A minibinder against a DUF4174 domain-containing protein

The binder covers a surface of its target, a DUF4174 domain-containing protein from Cyclobacteriaceae, that combines a strand rich in basic residues, a helical stretch bearing alanine, proline and methionine, and a loop tryptophan. All structures here are computed rather than measured, as is every verdict on whether a change strengthens, weakens or preserves binding.

Target sequence: MPYFMLIFVLFAFWPKEKPKTLEDFRWKNRLLLYFGQEIEKGWNIEDNLAEEINERKLVYLVFTDSLISNQELDFSKEYIISLQKKYAMGAKGPCWVLIGLDGGVKMRKEDVLGWDLVFKTIDAMPMRQSEIRRRGKL

Starting binder, 68 residues: EEEDEFTEEEKKQFAKINDLAFNKGDFEEAKKLAREYGLEDHVRFLESMQALVKGDENGSFDFFPYAQ

A model of the two together, with the target as the first chain:
């Protein structure tokens, strides 16, 4: 067996726990759920934007024909449908939902995505303020 | 763990305040409770969210999933 094949087998056995529900993110990540068809303008994520997203522990879930995320997920089709029913509520245009670390919705808008508003809202959150202070950023 | 070390009690306090505000729409009770816990950052956050809702002239902002 080539050494390369053994390395792949070891990685295949490495235990990984992919999130199965939004509850798996509670107290770990903030969530941004997006429902709509206009993904290219708001979702062209360059390195600077990606760094701002990651600094805030933000996981995004983009619900179009498929589910796009900056996190590997193990969501069932039934669960994905339930999320669309619960959070999009049949909205005809773009709709996004911001969920805090406690798993509760903090903002829902039927509008195009506005990253400035998302980041401003997160940065006002008390746990985000605590994260900033702990990192020594005055 | 050193960073983001919120105790279970702190997590319960945060969740209780946020439930009052964002699930029940009772921002005044949520702020009162936050003040009682000494969580001034939380009071300011709730005030900023109230201002956003008050400034929403089209009524497009809500606190789904508990709207209606």
């Amino acid at each position: 067996m080539p050494y390369f094949m053994l390395i792949f087998v070891l990685f295949a056995f490495w235990p990984k726990e992919k999130p199965k529900t939004l509850e798996d993110f509670r107290w770990k990540n903030r969530l941004l759920l997006y429902f709509g068809q206009e993904i290219e303008k708001g979702w062209n994520i360059e390195d600077n934007l990606a760094e701002e997203i990651n600094e805030r522990k933000l996981v995004y879930l983009v619900f179009t024909d498929s589910l796009i995320s900056n996190q590997e997920l193990d969501f069932s089709k039934e669960y994905i449908i339930s999320l669309q029913k619960k959070y999009a509520m049949g909205a005809k245009g773009p709709c996004w939902v911001l969920i805090g670390l406690d798993g509760g919705v903090k903002m829902r808008k039927e509008d195009v995505l506005g990253w400035d508003l998302v980041f401003k809202t997160i940065d006002a959150m008390p746990m985000r303020q605590s994260e900033i202070r702990r990192r020594g950023k005055l | 763990e050193e960073e983001d070390e919120f105790t279970e009690e702190e997590k319960k306090q945060f969740a209780k305040i946020n439930d009052l505000a964002f699930n029940k729409g009772d921002f005044e009770e949520a702020k009162k409770l936050a003040r009682e816990y000494g969580l001034e950052d939380h009071v300011r956050f709730l005030e900023s969210m109230q201002a956003l809702v008050k400034g929403d002239e089209n009524g497009s902002f809500d606190f789904f999933p508990y709207a209606q």

Each variant is made from the working design, the best so far, and compared with it. Changes are always to the binder, and three-letter residue names refer to the target unless assigned to the binder.

With glutamate 2 changed to aspartate, the binder is predicted to bind much as before. This N-terminal loop position trades a glancing contact with Arg134 for a salt bridge with Lys16, to no evident benefit, and glutamate stays.

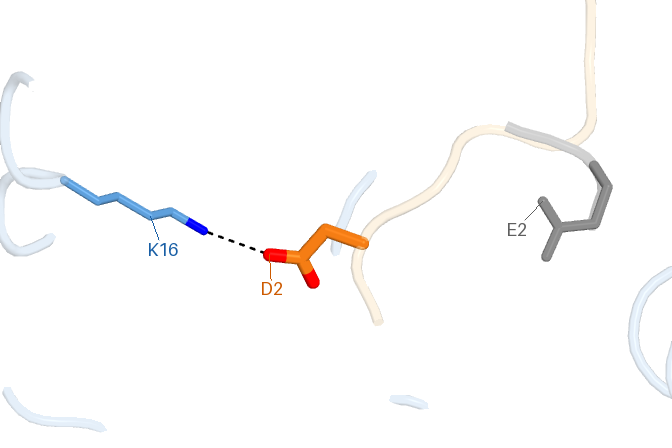
Glutamate 2 to aspartate beside Lys16, with the old side chain in gray, the new one in orange and the target in blue. Only one of the repeated predictions is pictured each time, with dashes for its possible hydrogen bonds; only those that persist from model to model count as bonds in the text.

With phenylalanine 22 changed to leucine, the modelled target is engaged far worse than by the working design. The ring in helix 1 lies against Lys106, whereas the variant has no reliable pose. A flat aromatic face probably suits the lysine's long chain and charge better than a branched group does.

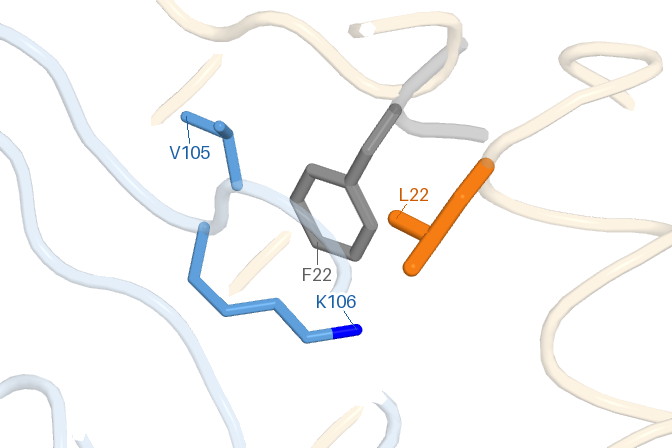
Phenylalanine 22 to leucine, with Val105 and Lys106.

The lysine 11 to isoleucine variant shows greatly reduced predicted binding. The helix 1 lysine rests on Trp27, and without it the binder cannot be placed with confidence. The site may need a long, flexible chain with a polar tip to lie along the indole ring.

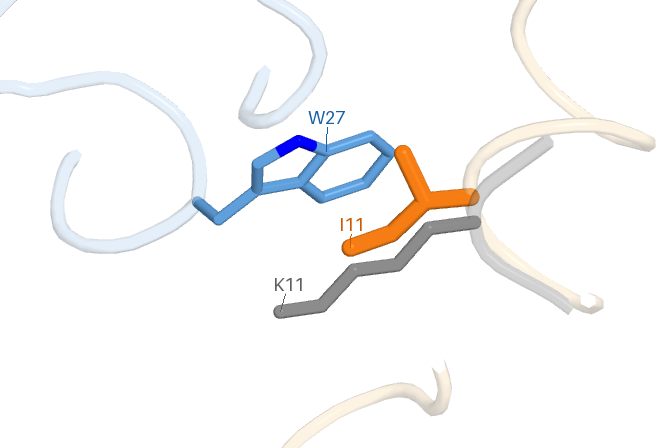
Lysine 11 to isoleucine, with Trp27.

Computed affinity after changing phenylalanine 45 to methionine and phenylalanine 63 to arginine stands far below that of the working design. The first ring, in helix 3, sits among Lys106, Ala124, Met125 and Pro126, and the second, in the C-terminal loop, also meets Lys106. No dependable pose remains, and either lost ring could be responsible.

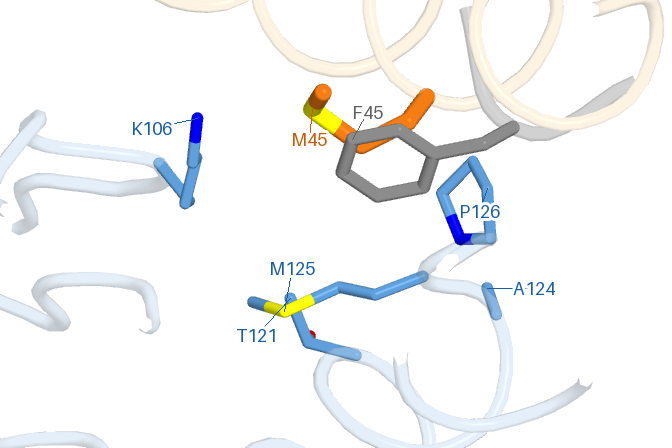
Phenylalanine 45 to methionine, with Lys106, Ala124, Met125 and Pro126.

In the alanine 15 to isoleucine variant, the binder's predicted hold is stronger. Alanine only grazes Asp102, while isoleucine reaches from helix 1 to Trp27, probably burying more of its nonpolar ring. The gain comes even though binder Glu5 now lies near the like-charged Glu131. This becomes the working design.

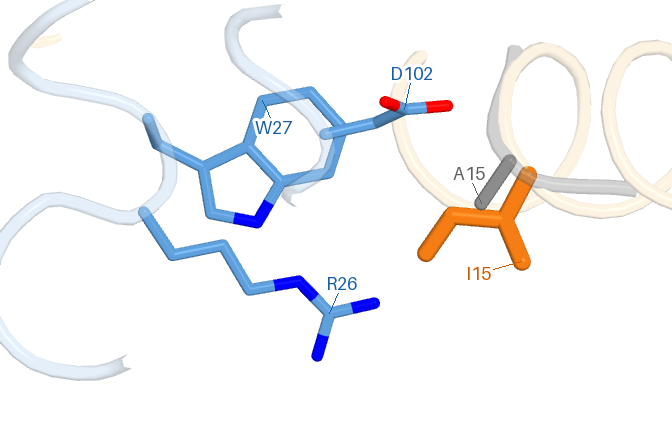
Alanine 15 to isoleucine, with Arg26, Trp27 and Asp102.

With phenylalanines 6 and 61 both changed to isoleucine, the binder is expected to bind more avidly. Loop position 6 keeps Met127 and adds Trp27, while loop position 61 still lies against Met107 and Lys109. The added tryptophan contact may help, but the two changes cannot be separated. Both are carried forward.

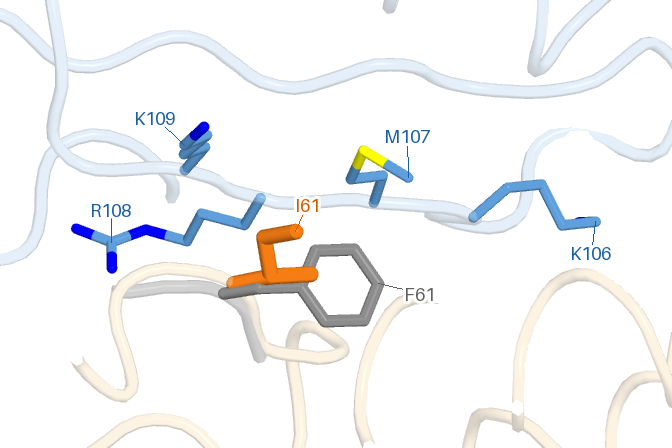
Phenylalanine 61 to isoleucine, with the target strand from Lys106 to Lys109.

With phenylalanine 22 changed to tyrosine, predicted engagement is far worse. The ring nearly leaves Lys106 and the binder shifts, separating its Asn18 from Lys106, its Asp41 from Pro126 and its Met49 from Thr121. New contacts, including a salt bridge from binder Glu10 to Arg134, do not compensate. The site appears unable to accommodate the added hydroxyl.

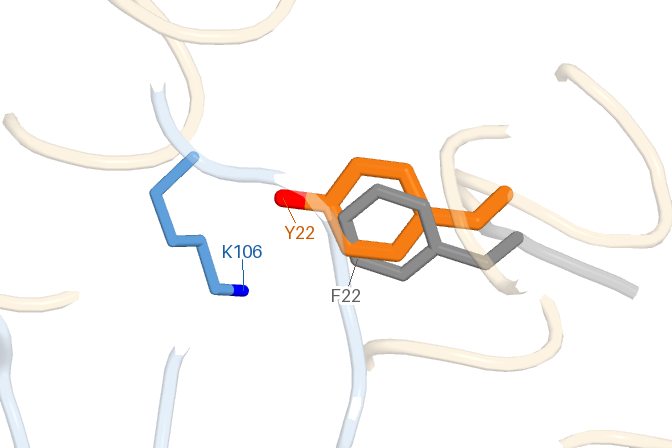
Phenylalanine 22 to tyrosine, with Lys106.

The variant combining phenylalanine 22 to tyrosine with phenylalanine 45 to threonine shows sharply reduced computed binding. Both original rings meet Lys106, and the variant finds no trustworthy pose. Tyrosine alone is already very damaging, so threonine's share is unknown.

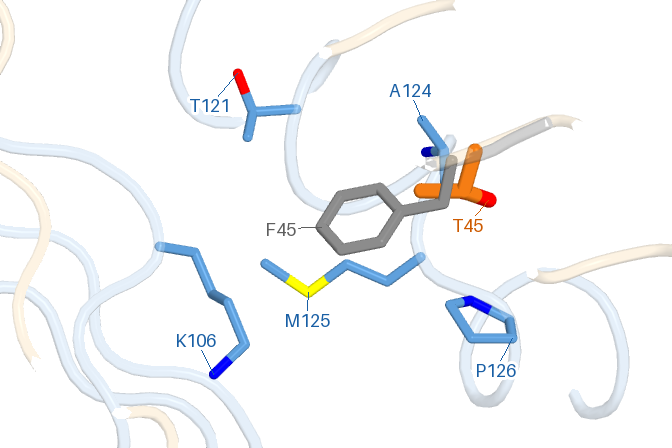
Phenylalanine 45 to threonine, with Lys106, Ala124, Met125 and Pro126.

Predicted affinity after changing serine 60 to asparagine stands about level with that of the working design. Either loop residue touches Lys109 and pairs its backbone with that of Glu110. Asparagine adds a hydrogen bond to the Glu110 backbone without apparent gain, and the working design stays.

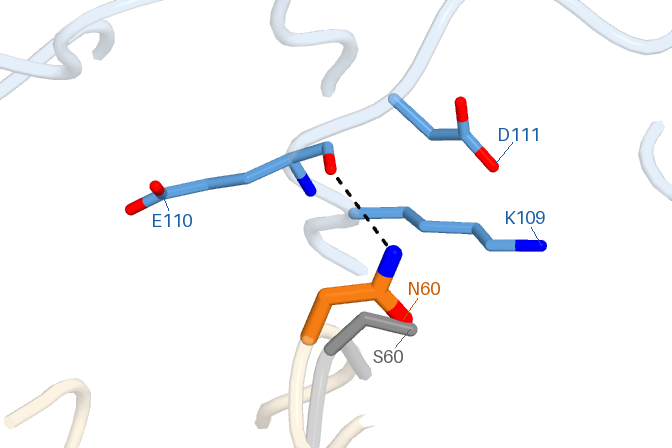
Serine 60 to asparagine, with Lys109, Glu110 and Asp111.

In the isoleucine 6 to leucine variant, the modelled hold is essentially unchanged. Both isomers cover Trp27 and Met127, suggesting that branching matters little here. Binder Glu5 gains a salt bridge with Arg134, but isoleucine is retained.

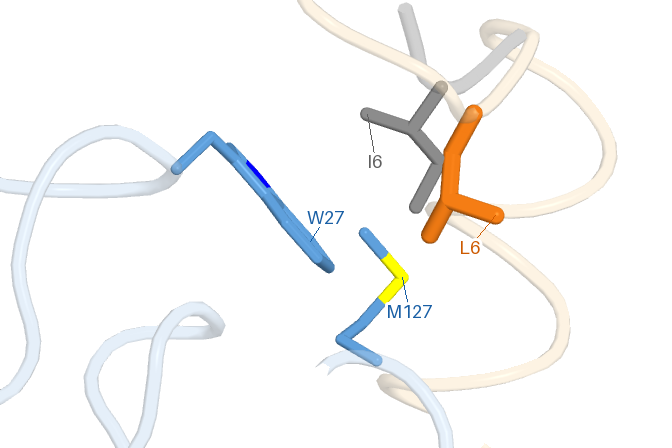
Isoleucine 6 to leucine, with Trp27 and Met127.

With aspartate 41 changed to asparagine and alanine 67 to phenylalanine, the binder is expected to bind about as before. In helix 3, position 41 loses its salt bridge with Arg133 and most of its contact with Pro126. The previously unengaged loop position 67 now leans on Arg108. Loss and gain may cancel, and neither change is kept.

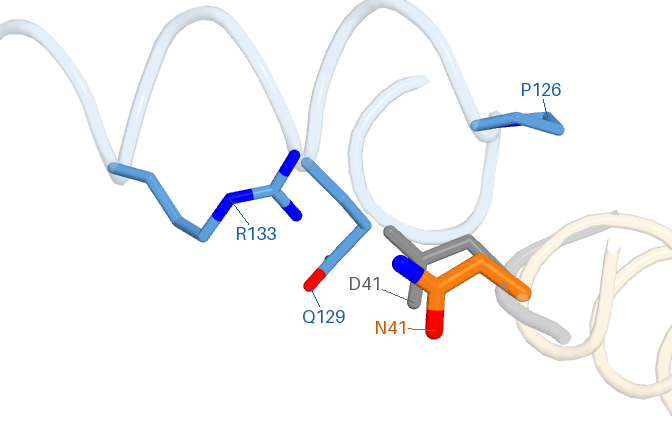
Aspartate 41 to asparagine, with Pro126, Gln129 and Arg133.

With phenylalanine 45 changed to tyrosine and isoleucine 61 to glycine, the target is predicted to be engaged less well. Tyrosine keeps Ala124, Met125 and Pro126 but loses Lys106, while glycine gives up Met107 and Lys109. Binder Asp62 loses its backbone hydrogen bond with Arg108, and helix 3 loses contact with Leu117 and Thr121. Glycine may loosen the loop, though either change could account for the decline.

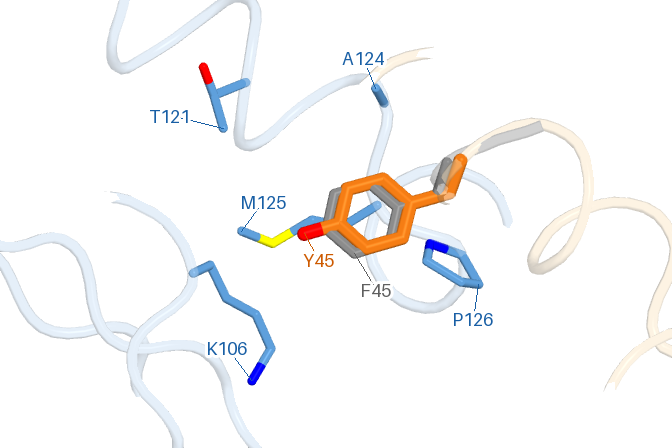
Phenylalanine 45 to tyrosine, with Lys106, Ala124, Met125 and Pro126.

The variant combining serine 48 to phenylalanine with serine 60 to asparagine shows improved predicted binding. Serine 48 in helix 3 merely brushes Ala124, whereas the ring spreads over Lys120, Thr121 and Ala124. Position 60 keeps its contacts with Lys109 and Glu110. Since asparagine alone makes little difference, the gain probably comes from the ring covering more of the target helix. Both changes enter the working design.

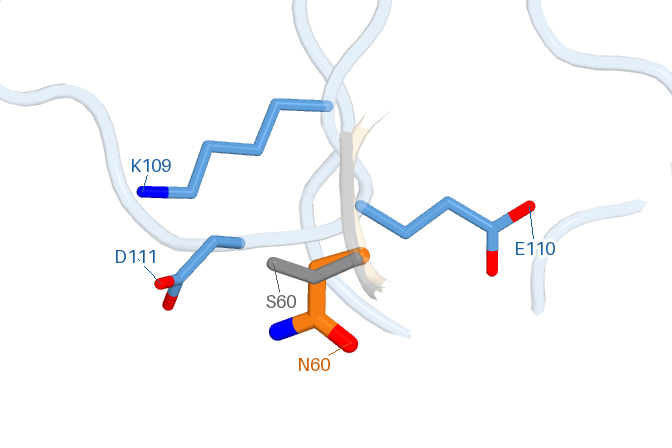
Serine 60 to asparagine, beside Lys109, Glu110 and Asp111.

Modelled affinity after changing phenylalanine 22 to histidine stands far below that of the working design. Histidine still meets Lys106, although binder Asn18 no longer does. Together with leucine and tyrosine, this suggests that the position needs a side chain both aromatic and nonpolar.

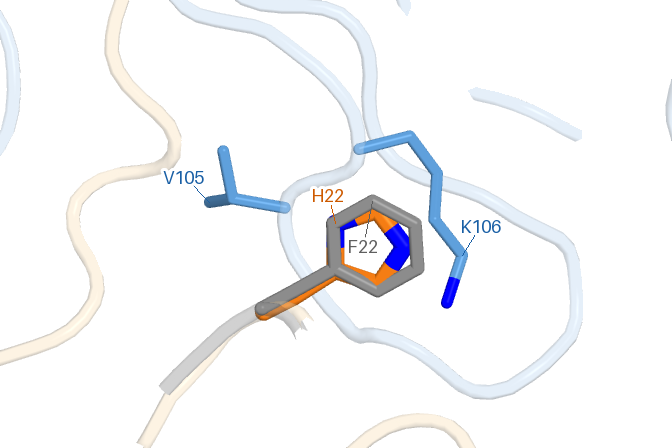
Phenylalanine 22 to histidine, with Val105 and Lys106.

In the phenylalanine 45 to glutamine variant, the computed hold is much weaker. Glutamine reaches Ala124, Met125 and Pro126 but not Lys106. A flexible amide is probably a poor substitute for a ring in this largely nonpolar site.

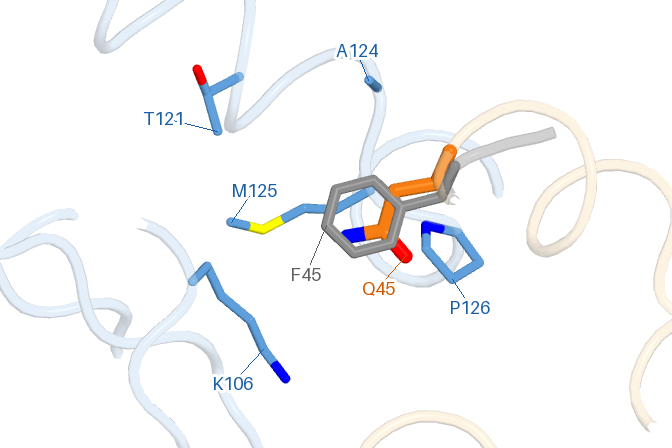
Phenylalanine 45 to glutamine, with Lys106, Ala124, Met125 and Pro126.

With glutamate 1 changed to isoleucine, the binder is predicted to bind much as before. Neither residue at the chain's tip makes lasting contact with the target, and the change is not kept.

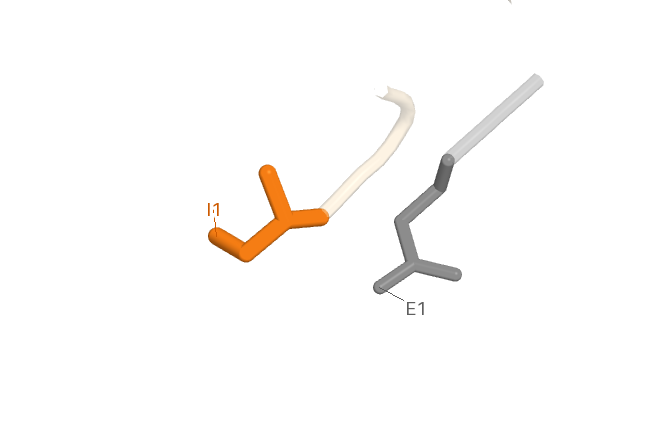
Glutamate 1 to isoleucine, with no target residue near enough to draw.

With glutamate 5 changed to leucine and lysine 11 to glutamate, computed engagement is worse. Loop position 5, previously free, only skims Arg134. Glutamate 11 stays against Trp27 and adds a hydrogen bond to it, but binder Asn18 loses Lys106. Binder Asp4 gains a salt bridge with Lys57 while approaching the like-charged Glu131. Losing a positive charge beside the tryptophan may matter, but neither change is tested alone.

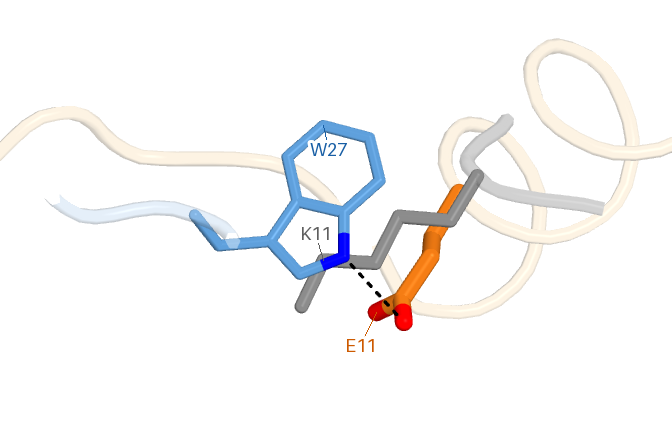
Lysine 11 to glutamate, with Trp27.

The glutamate 2 to alanine variant shows essentially unchanged predicted binding. Only the marginal contact with Arg134 disappears, again suggesting that this position contributes little. Glutamate stays.

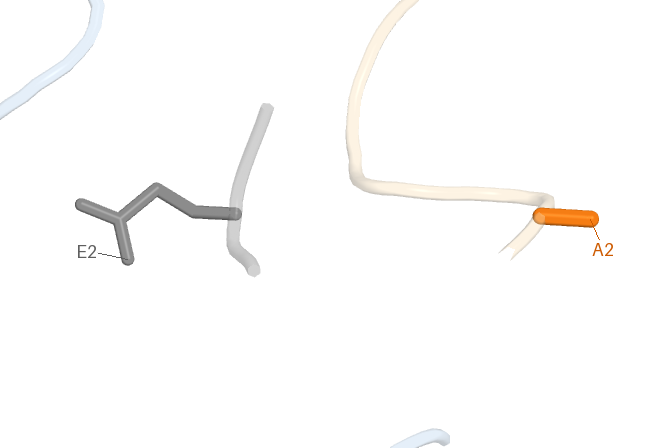
Glutamate 2 to alanine, with no target residue near enough to draw.

Expected affinity after changing glutamate 1 and asparagine 60 to leucine stands roughly level with that of the working design. Position 1 remains unengaged, while leucine 60 adds Asp111 and keeps both Lys109 and the backbone bond with Glu110. That bond survives with serine, asparagine and leucine, which may explain the tolerance. Neither change is adopted.

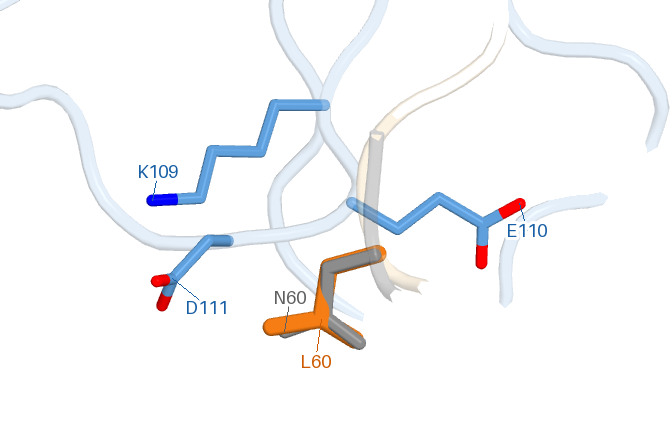
Asparagine 60 to leucine, with Lys109, Glu110 and Asp111.

The best design carries isoleucine at positions 6, 15 and 61, phenylalanine at 48 and asparagine at 60. It is predicted to bind far better than the starting binder, with a confidently modelled interface.

Final sequence: EEEDEITEEEKKQFIKINDLAFNKGDFEEAKKLAREYGLEDHVRFLEFMQALVKGDENGNIDFFPYAQ

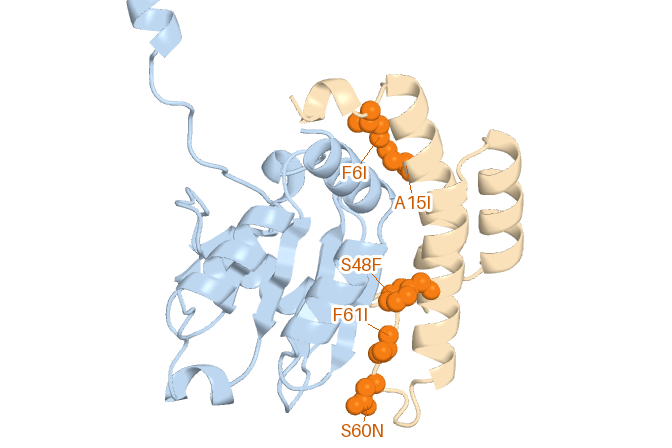
The final complex, with the target in pale blue, the binder in pale orange and side chains that differ from the start as orange spheres.

Above all, the predictions favor phenylalanine at binder positions 22 and 45, both against Lys106 and the latter also on Ala124, Met125 and Pro126. They favor extending nonpolar coverage with isoleucine 15 on Trp27 and, most likely, a ring at 48 over Lys120, Thr121 and Ala124. Lysine is preferred at 11, while isoleucine or leucine serves at 6. Along the target strand, the favored design sets isoleucine 61 on Met107 and Lys109, between backbone hydrogen bonds from binder positions 60 and 62.

The predictions disfavor leucine or polar rings at 22, glutamine at 45 and isoleucine at 11. Glycine at 61, arginine at 63, glutamate at 11 and the other replacements at 45 are suspect, though seen only in paired changes. Changes at binder positions 1 and 2, and extra peripheral salt bridges or hydrogen bonds, offer little predicted benefit.